The target is a CBS domain-containing protein from Saprospirales: MNQYPSVTKFMATKLITFTPETDIREAIDVILKKKISGAPILNEKRELVGMLSEVDCLRILLEGPYNEEPKKMTKVADYMSTSVKTISTDKTILDAAYEFVHSGFKRLPVTENGQLVGQISRVDVLRAIQKMEPHIKHVPDSWKGREPKLPDHKKSRFSENA

The starting antibody Fv, numbered sequentially along each chain, is: VH: QVQLQESGPGLVKPSETLSLTCTVSGGSISRQDWSWIRQPPGKGLEWIGYIFHEEFTNYNPSLKSRVTISVDTSKKQFSLKLSSVTAADTAVYYCARIYRRGRKLWVTIWGQGTMVTVSS VL: QSALTQPASVSGSPGQSITISCTGTSSLIGRYGGVSWYQQHPGKAPKFMIYDVNSRASGVSNRFSGSKSGNTASLTISGLQAEDEADYYCSSNGDNEPIAFGGGTKLTVL

In silico complex, binder last:
Amino acid sequence: MNQYPSVTKFMATKLITFTPETDIREAIDVILKKKISGAPILNEKRELVGMLSEVDCLRILLEGPYNEEPKKMTKVADYMSTSVKTISTDKTILDAAYEFVHSGFKRLPVTENGQLVGQISRVDVLRAIQKMEPHIKHVPDSWKGREPKLPDHKKSRFSENA
Amino acid sequence: QVQLQESGPGLVKPSETLSLTCTVSGGSISRQDWSWIRQPPGKGLEWIGYIFHEEFTNYNPSLKSRVTISVDTSKKQFSLKLSSVTAADTAVYYCARIYRRGRKLWVTIWGQGTMVTVSS
Amino acid sequence: QSALTQPASVSGSPGQSITISCTGTSSLIGRYGGVSWYQQHPGKAPKFMIYDVNSRASGVSNRFSGSKSGNTASLTISGLQAEDEADYYCSSNGDNEPIAFGGGTKLTVL
């Protein structure tokens, strides 16, 4: 019996994505307007081929002048990370938590048969923890025999449009 | 037209520091990625490291403990120091300019190269 | 031991086309890797020829072209000429990784 919910129960499913061919400045505009920290990159076959973070976009300032290119087109493909760690839909929030603790990732794309179906964040896992066992060892002794009334963190949940 | 010219001693004794200078002419030295690349006799190319904007360095992990790259903007020069050299450091040394586009790096301009022999 | 593998040598006759391969990891080559190519005549510095797989550097003849399939990049030289006899190096870098060079390919024009 699996004691932990699937990552699919808590993942974001309404994602902002870019293509490798998206202009980097257009991607930045979306990142700023939608207030996201990054986005999955899907090719024309909707395969996950990269991740673009706001830090990746900062590389624009690191570029020196170059006047020898025949076409000057700055694409997401030039800035994105291609070493993308994912988590499959058959994994649980425990599997996600293990990855977050040991690798420092803030979010993981969720895939099924190689297709992007969502994204799970550290915050999503925290929300799942709060729903599983609301009894807390930190409850003051004066509260013994009562379940705590916790602030509902899930009310602040937003789509991870990264 | 940016041009690069290496200078420095052609012979260095084992355990000493190899020190080379690259003079940049025909362009600005600021806001560029400047690099050193070497080629042992009869062998392939090995990237040593680069420096961006006079202070941000990235070095080949195999050499990192022995390498310092620096820039002197007033002289339009950048330099390589490689400490504790052995015969394995005998090579032609090239200074170079790297073009950066996002994560991608290309070596767009090469110096003529200078032979450095490490021998007692 | 290079992260990019090239054949040690290739040869062709004047007027023929030849191809030099460069194979690496998916992070170095792959669909989105930015491979570059350099030509080095004996006793000379390398010359910047091709970048971002298939873009020619300024002043490079259209006889030189680049392509990529899977984890293999290719440099093709058409209309082979005696002056094309040289060593050819591929290069790439992965995510935040050092610049890597292939081991080099000696092209002989017969």

All structures and binding effects here are computed predictions, not measurements, and may be mistaken.

The first variant has glutamate in place of VH Arg103 (residues without VH or VL belong to the target). This CDR-H3 arginine forms a salt bridge with Asp56, lies against Arg59 and Tyr79 through Ser81, and hydrogen-bonds to the backbone of Asp78 through Met80. By the model, the variant is much less likely to bind. No reliable complex emerges, probably because glutamate repels Asp56 and cannot donate arginine's side-chain hydrogen bonds.

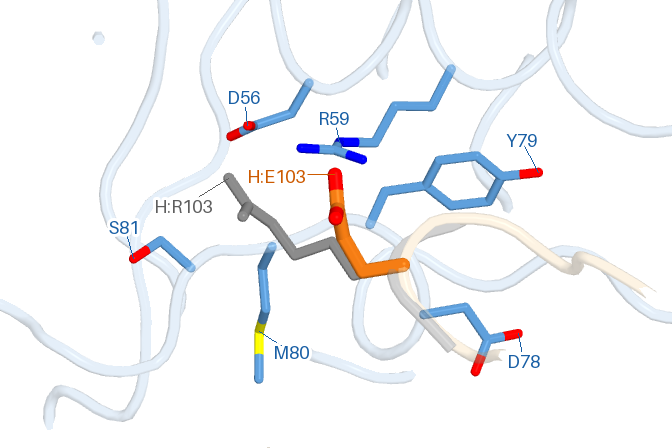
Glutamate (orange) in place of VH Arg103 (gray), overlaid on the earlier pose, with target residues including Asp56 and Arg59 in blue. Throughout, dashed lines are the polar contacts of just the one model drawn; some don't hold up in repeat predictions, and the text doesn't count them.

Next comes methionine in place of VH Gly102, whose backbone hydrogen-bonds to Glu63. Predicted binding becomes far less likely, and the antibody finds no dependable placement. The loop may need glycine's small size or flexibility to approach this closely.

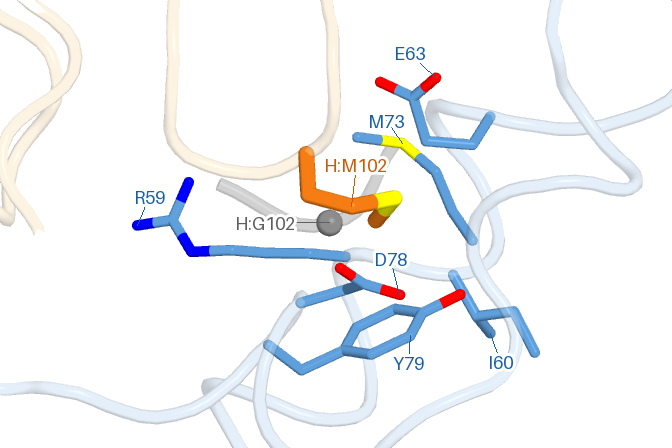
Methionine in place of VH Gly102, with Arg59, Glu63 and Tyr79.

Phenylalanine in place of VH Arg103, the partner of Asp56, is combined with lysine in place of VL Tyr51, a framework residue touching Glu69. The model rates this variant much less likely to bind and leaves its position uncertain. A ring cannot supply arginine's polar bonds, though the lysine may share responsibility.

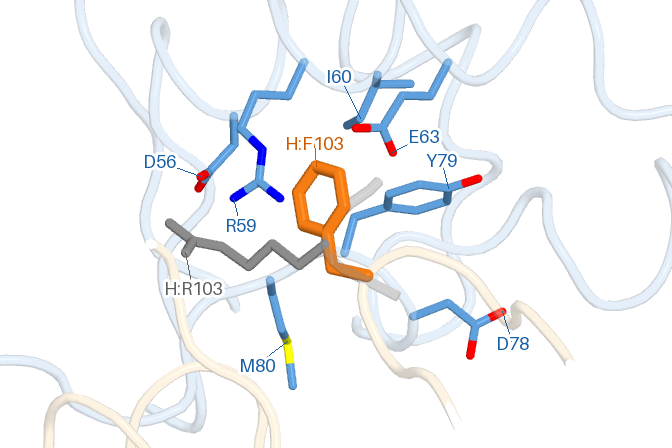
Phenylalanine in place of VH Arg103, with Asp56, Arg59 and Tyr79.

Another variant carries tyrosine in place of VH Arg100, which touches Leu62 near the like-charged Arg59, and glutamate in place of VH Gly102, beside Glu63. It is far less likely to bind, by the model. Without a trustworthy structure the cause is uncertain, but losing the glycine could suffice, as the methionine variant suggests.

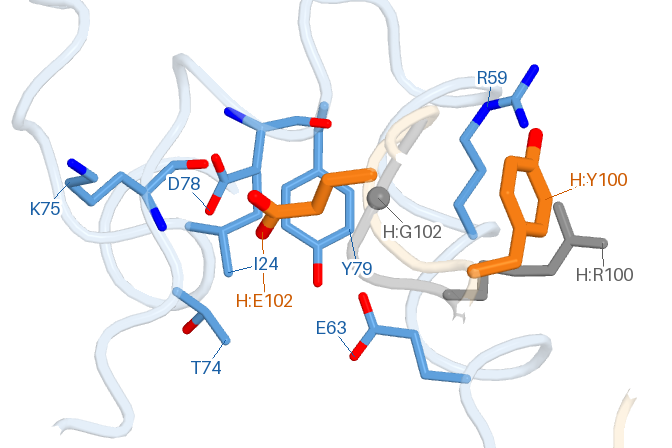
Tyrosine in place of VH Arg100 and glutamate in place of VH Gly102, overlaid on the earlier pose near Arg59 and Glu63.

Phenylalanine in place of VH Arg31 changes a CDR-H1 residue that grazes Leu61 and Glu63 through Pro65. With it comes asparagine in place of VH Lys104, which forms a salt bridge with Asp78. The modelled likelihood of binding drops sharply, and no convincing arrangement remains. Losing positive charge beside acidic residues is a plausible cause, at either position.

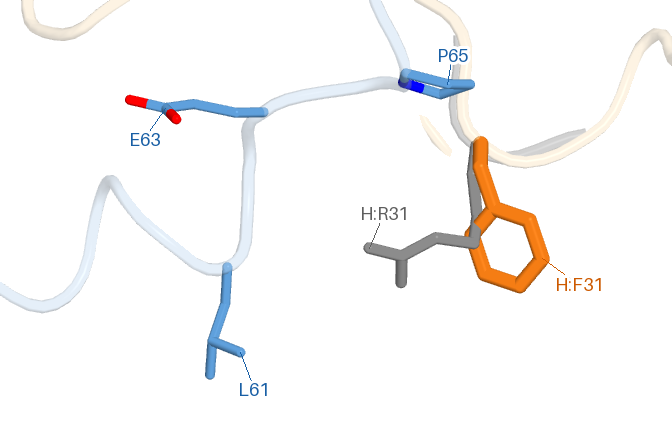
Phenylalanine in place of VH Arg31, overlaid on the earlier pose near Leu61, Glu63 and Pro65.

Glycine in place of VH Arg103 removes the side chain that reaches Asp56 and Tyr79 through Ser81. The model finds this variant much less likely to bind and cannot place it reliably. Since glycine adds neither bulk nor charge, the arginine itself appears to be needed. The starting antibody remains the working design.

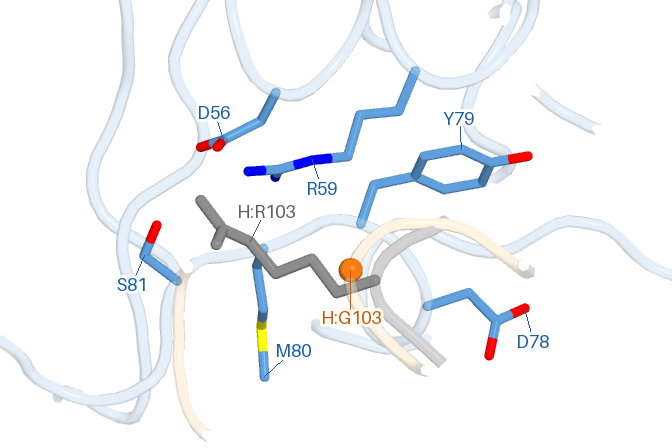
Glycine in place of VH Arg103, with Asp56 and Asp78 through Ser81.

In CDR-L1, lysine goes in place of VL Gly33, which has no consistent contact with the target. The variant is more likely to bind, by the model, and becomes the working design. The lysine rests against Thr82 and hydrogen-bonds to it, so a long polar side chain seems to reach surface that glycine leaves unused.

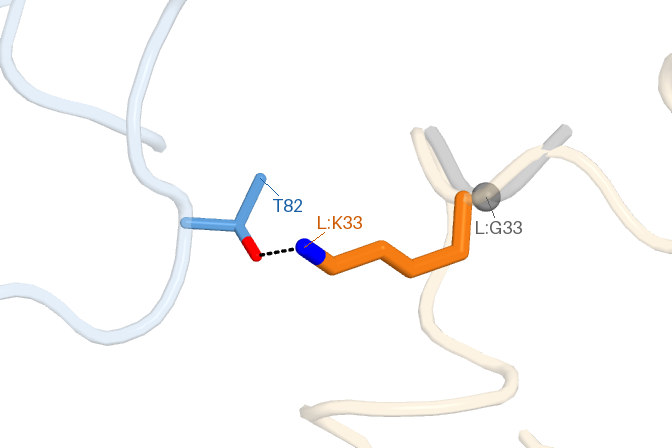
Lysine in place of VL Gly33, with Thr82.

The next variant has histidine in place of VH Asp33, which brushes Leu62, and asparagine in place of VL Arg31, which forms a salt bridge with Glu44. Binding is predicted to be more likely, and both substitutions are kept. The histidine still only brushes Leu62, while the asparagine gives up the bridge and skims Thr82. These contacts do not explain the gain, although removing an acid near Glu63 might help.

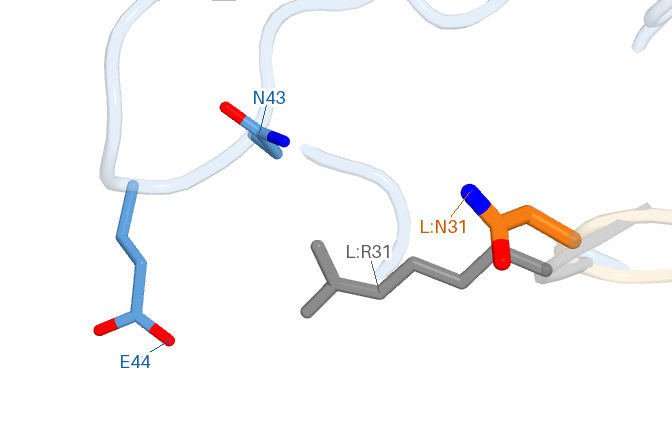
Asparagine in place of VL Arg31, with Asn43 and Glu44.

Asparagine in place of VH Arg100, now touching Leu62 and Glu63 near Arg59, accompanies tyrosine in place of VL Asn96, which has no lasting contact. The model judges the variant more likely to bind, so both join the working design. The asparagine meets Leu62 and Glu63 only lightly, the tyrosine grazes Ser83, and VH His33 settles against Glu63. Relief of repulsion from Arg59 may contribute, but neither substitution is tested alone.

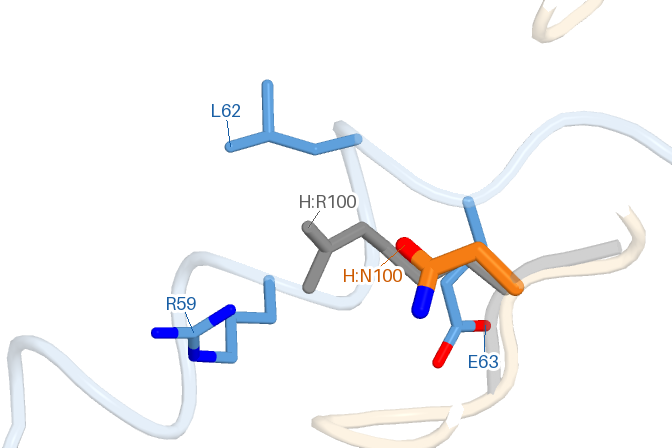
Asparagine in place of VH Arg100, with Arg59, Leu62 and Glu63.

Methionine in place of VH Phe52 alters a CDR-H2 residue lying against Leu62 and Glu63. The same variant has tyrosine in place of VH Arg101, which forms salt bridges with Glu69 and Asp78 despite nearby Lys72. It is less likely to bind than the working design, by the model. The antibody shifts: methionine keeps Leu62, tyrosine touches Thr74 and Asp78, VH His53 reaches Leu62, and VH Arg97 meets Pro65. These contacts apparently cannot make up for the lost bridges and the ring against Glu63.

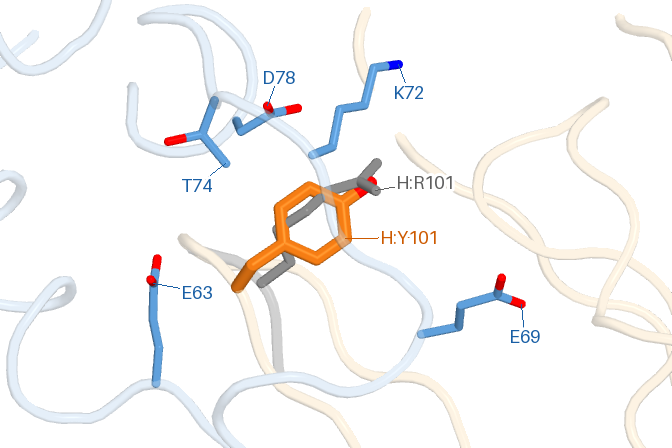
Tyrosine in place of VH Arg101, with Glu69, Lys72, Thr74 and Asp78.

Leucine in place of VH Phe52 is paired with glycine in place of VH Asn100, changing residues that both border Leu62 and Glu63. The model makes binding less likely. Leucine retains only Leu62, and glycine skims Glu63 and Gly64. VH His33 loses both its contact with Glu63 and a hydrogen bond it has been making to the Leu62 backbone, suggesting that the smaller residues support this patch less well.

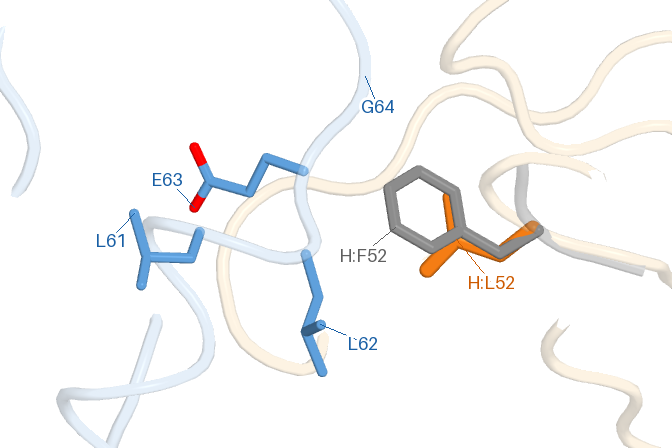
Leucine in place of VH Phe52, with Leu61 through Gly64.

Phenylalanine in place of VL Tyr32, which covers Pro20, Val49 and Met80, comes with asparagine in place of VL Tyr51, now touching and hydrogen-bonding to Glu69. This variant is predicted to be less likely to bind. Phenylalanine preserves the hydrophobic contacts, but asparagine loses Glu69, and VH His33 again releases Leu62 and Glu63. The shorter reach at VL position 51 is a possible cause, though the missing VL Tyr32 hydroxyl could also matter.

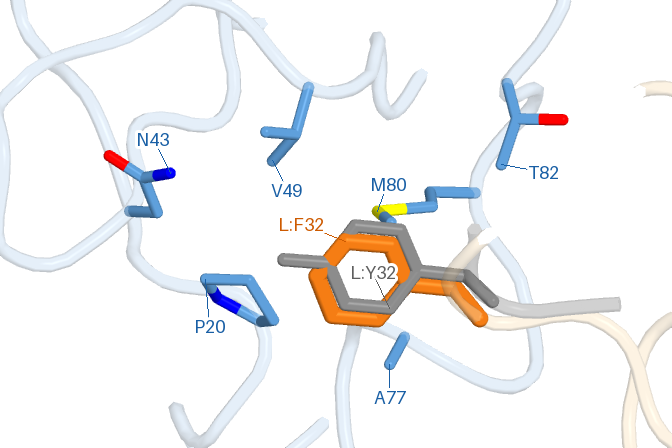
Phenylalanine in place of VL Tyr32, with Pro20, Val49 and Met80.

Phenylalanine in place of VL Tyr32 is also tried with tyrosine in place of VH Arg97, which lightly touches Tyr66. By the model, binding is again less likely. Phenylalanine still covers its patch, while the new tyrosine finds no stable partner. VH His33 trades its backbone hydrogen bond and Glu63 contact for simple contact with Leu62, and VH Arg103 slips off Met80. The effect seems indirect and could come from either substitution.

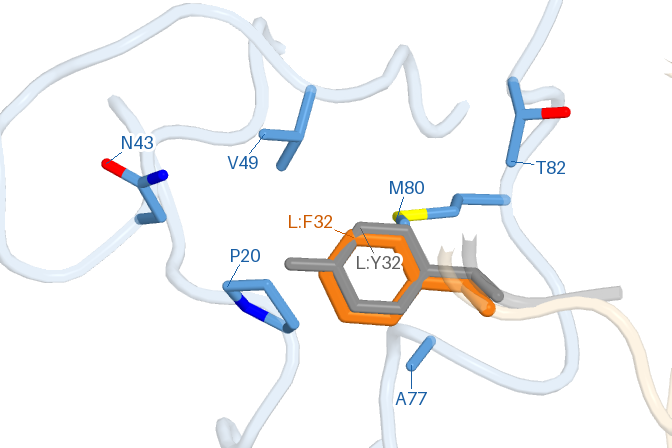
Phenylalanine in place of VL Tyr32, with Pro20, Val49, Ala77 and Met80.

Serine in place of VH Tyr99 changes a ring that touches Tyr66 and hydrogen-bonds to Glu69. Alongside it, valine in place of VL Asp95 changes a CDR-L3 residue hydrogen-bonded to Ser81, Ser83 and the backbone of Thr82 and Ser83. The variant is less likely to bind, according to the model. Serine bonds to Glu68 instead, valine makes no steady contact, and VH His33 and VL Lys33 no longer rest against Glu63 and Thr82, respectively. Valine's inability to accept side-chain hydrogen bonds and the loss of the ring may both count.

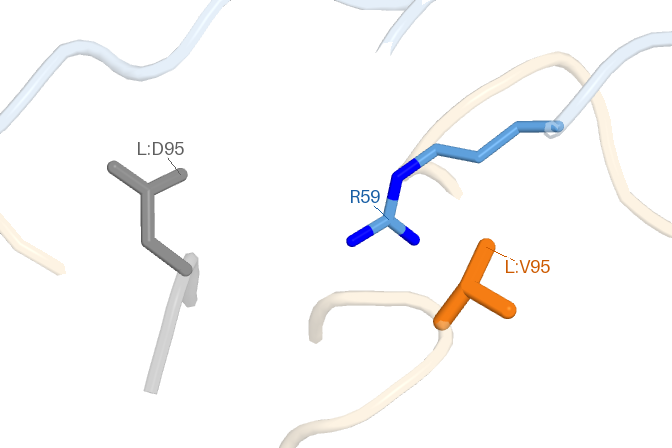
Valine in place of VL Asp95, with the earlier binder overlaid on the new pose and Arg59 drawn.

Isoleucine in place of VH Phe52, over Leu62 and Glu63, is combined with leucine in place of VL Tyr32, over Pro20, Val49 and Met80. The model finds binding much less likely. Isoleucine hardly reaches Leu62 and leucine misses Val49, although VH His53 gains Leu62 and VL Asn31 settles against Thr82. Branched side chains probably cover these surfaces less fully than flat rings.

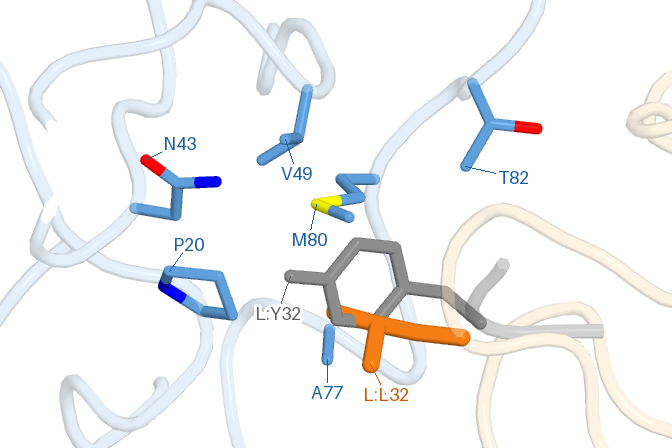
Leucine in place of VL Tyr32, with Pro20, Val49 and Met80.

Methionine in place of VL Tyr32 changes that same hydrophobic contact with no accompanying substitution. This variant is less likely to bind, by the model. Methionine keeps Pro20 and Met80 but loses Val49, and new contacts from VL Asn31 and VL Asp95 to Thr82 apparently do not compensate. Hydrophobicity alone seems insufficient here.

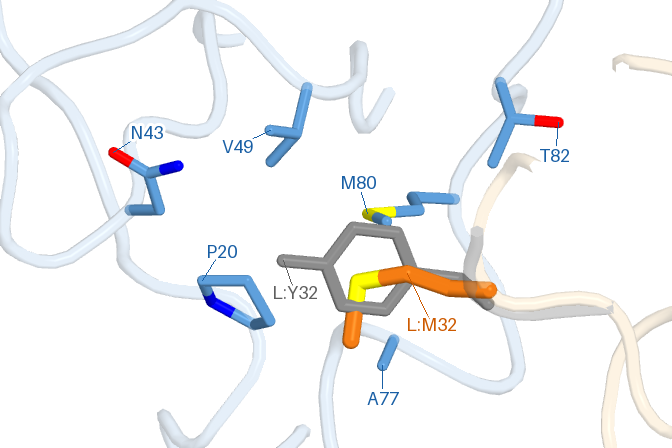
Methionine in place of VL Tyr32, with Pro20, Val49 and Met80.

The best design overall is the working design, carrying VH His33 and Asn100 with VL Asn31, Lys33 and Tyr96. The model places it confidently and rates it far more likely to bind than the starting antibody.

Its sequence is: VH: QVQLQESGPGLVKPSETLSLTCTVSGGSISRQHWSWIRQPPGKGLEWIGYIFHEEFTNYNPSLKSRVTISVDTSKKQFSLKLSSVTAADTAVYYCARIYNRGRKLWVTIWGQGTMVTVSS VL: QSALTQPASVSGSPGQSITISCTGTSSLIGNYKGVSWYQQHPGKAPKFMIYDVNSRASGVSNRFSGSKSGNTASLTISGLQAEDEADYYCSSNGDYEPIAFGGGTKLTVL

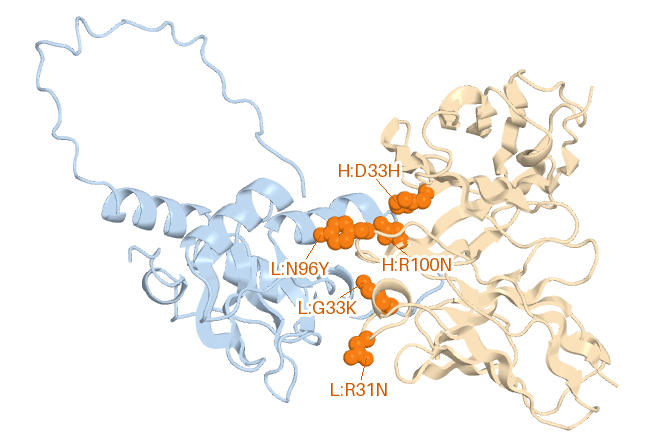
The final complex, with the target pale blue, the antibody pale orange and the substituted side chains as orange spheres.

Against this target, the predictions favor a CDR-H3 with arginine at VH 103, reaching Asp56 and the backbone around Tyr79, and glycine at VH 102, close to Glu63. They also favor a long hydrogen-bond donor at VL 33 for Thr82 and tyrosine at VL 32 across Pro20, Val49 and Met80. These preferences rest on single substitutions.

Paired substitutions more tentatively support positive side chains at VH 101 and 104 for Glu69 and Asp78, phenylalanine at VH 52 with histidine at VH 33 for Leu62 and Glu63, tyrosines at VH 99 and VL 51 for Glu69, and aspartate at VL 95 for Ser81 through Ser83. Neutral asparagine appears to suit VH 100, near Arg59. The predictions argue against replacing VH Arg103, adding bulk at VH 102, exchanging the contacting rings for aliphatic side chains, or putting a nonpolar residue opposite the serines.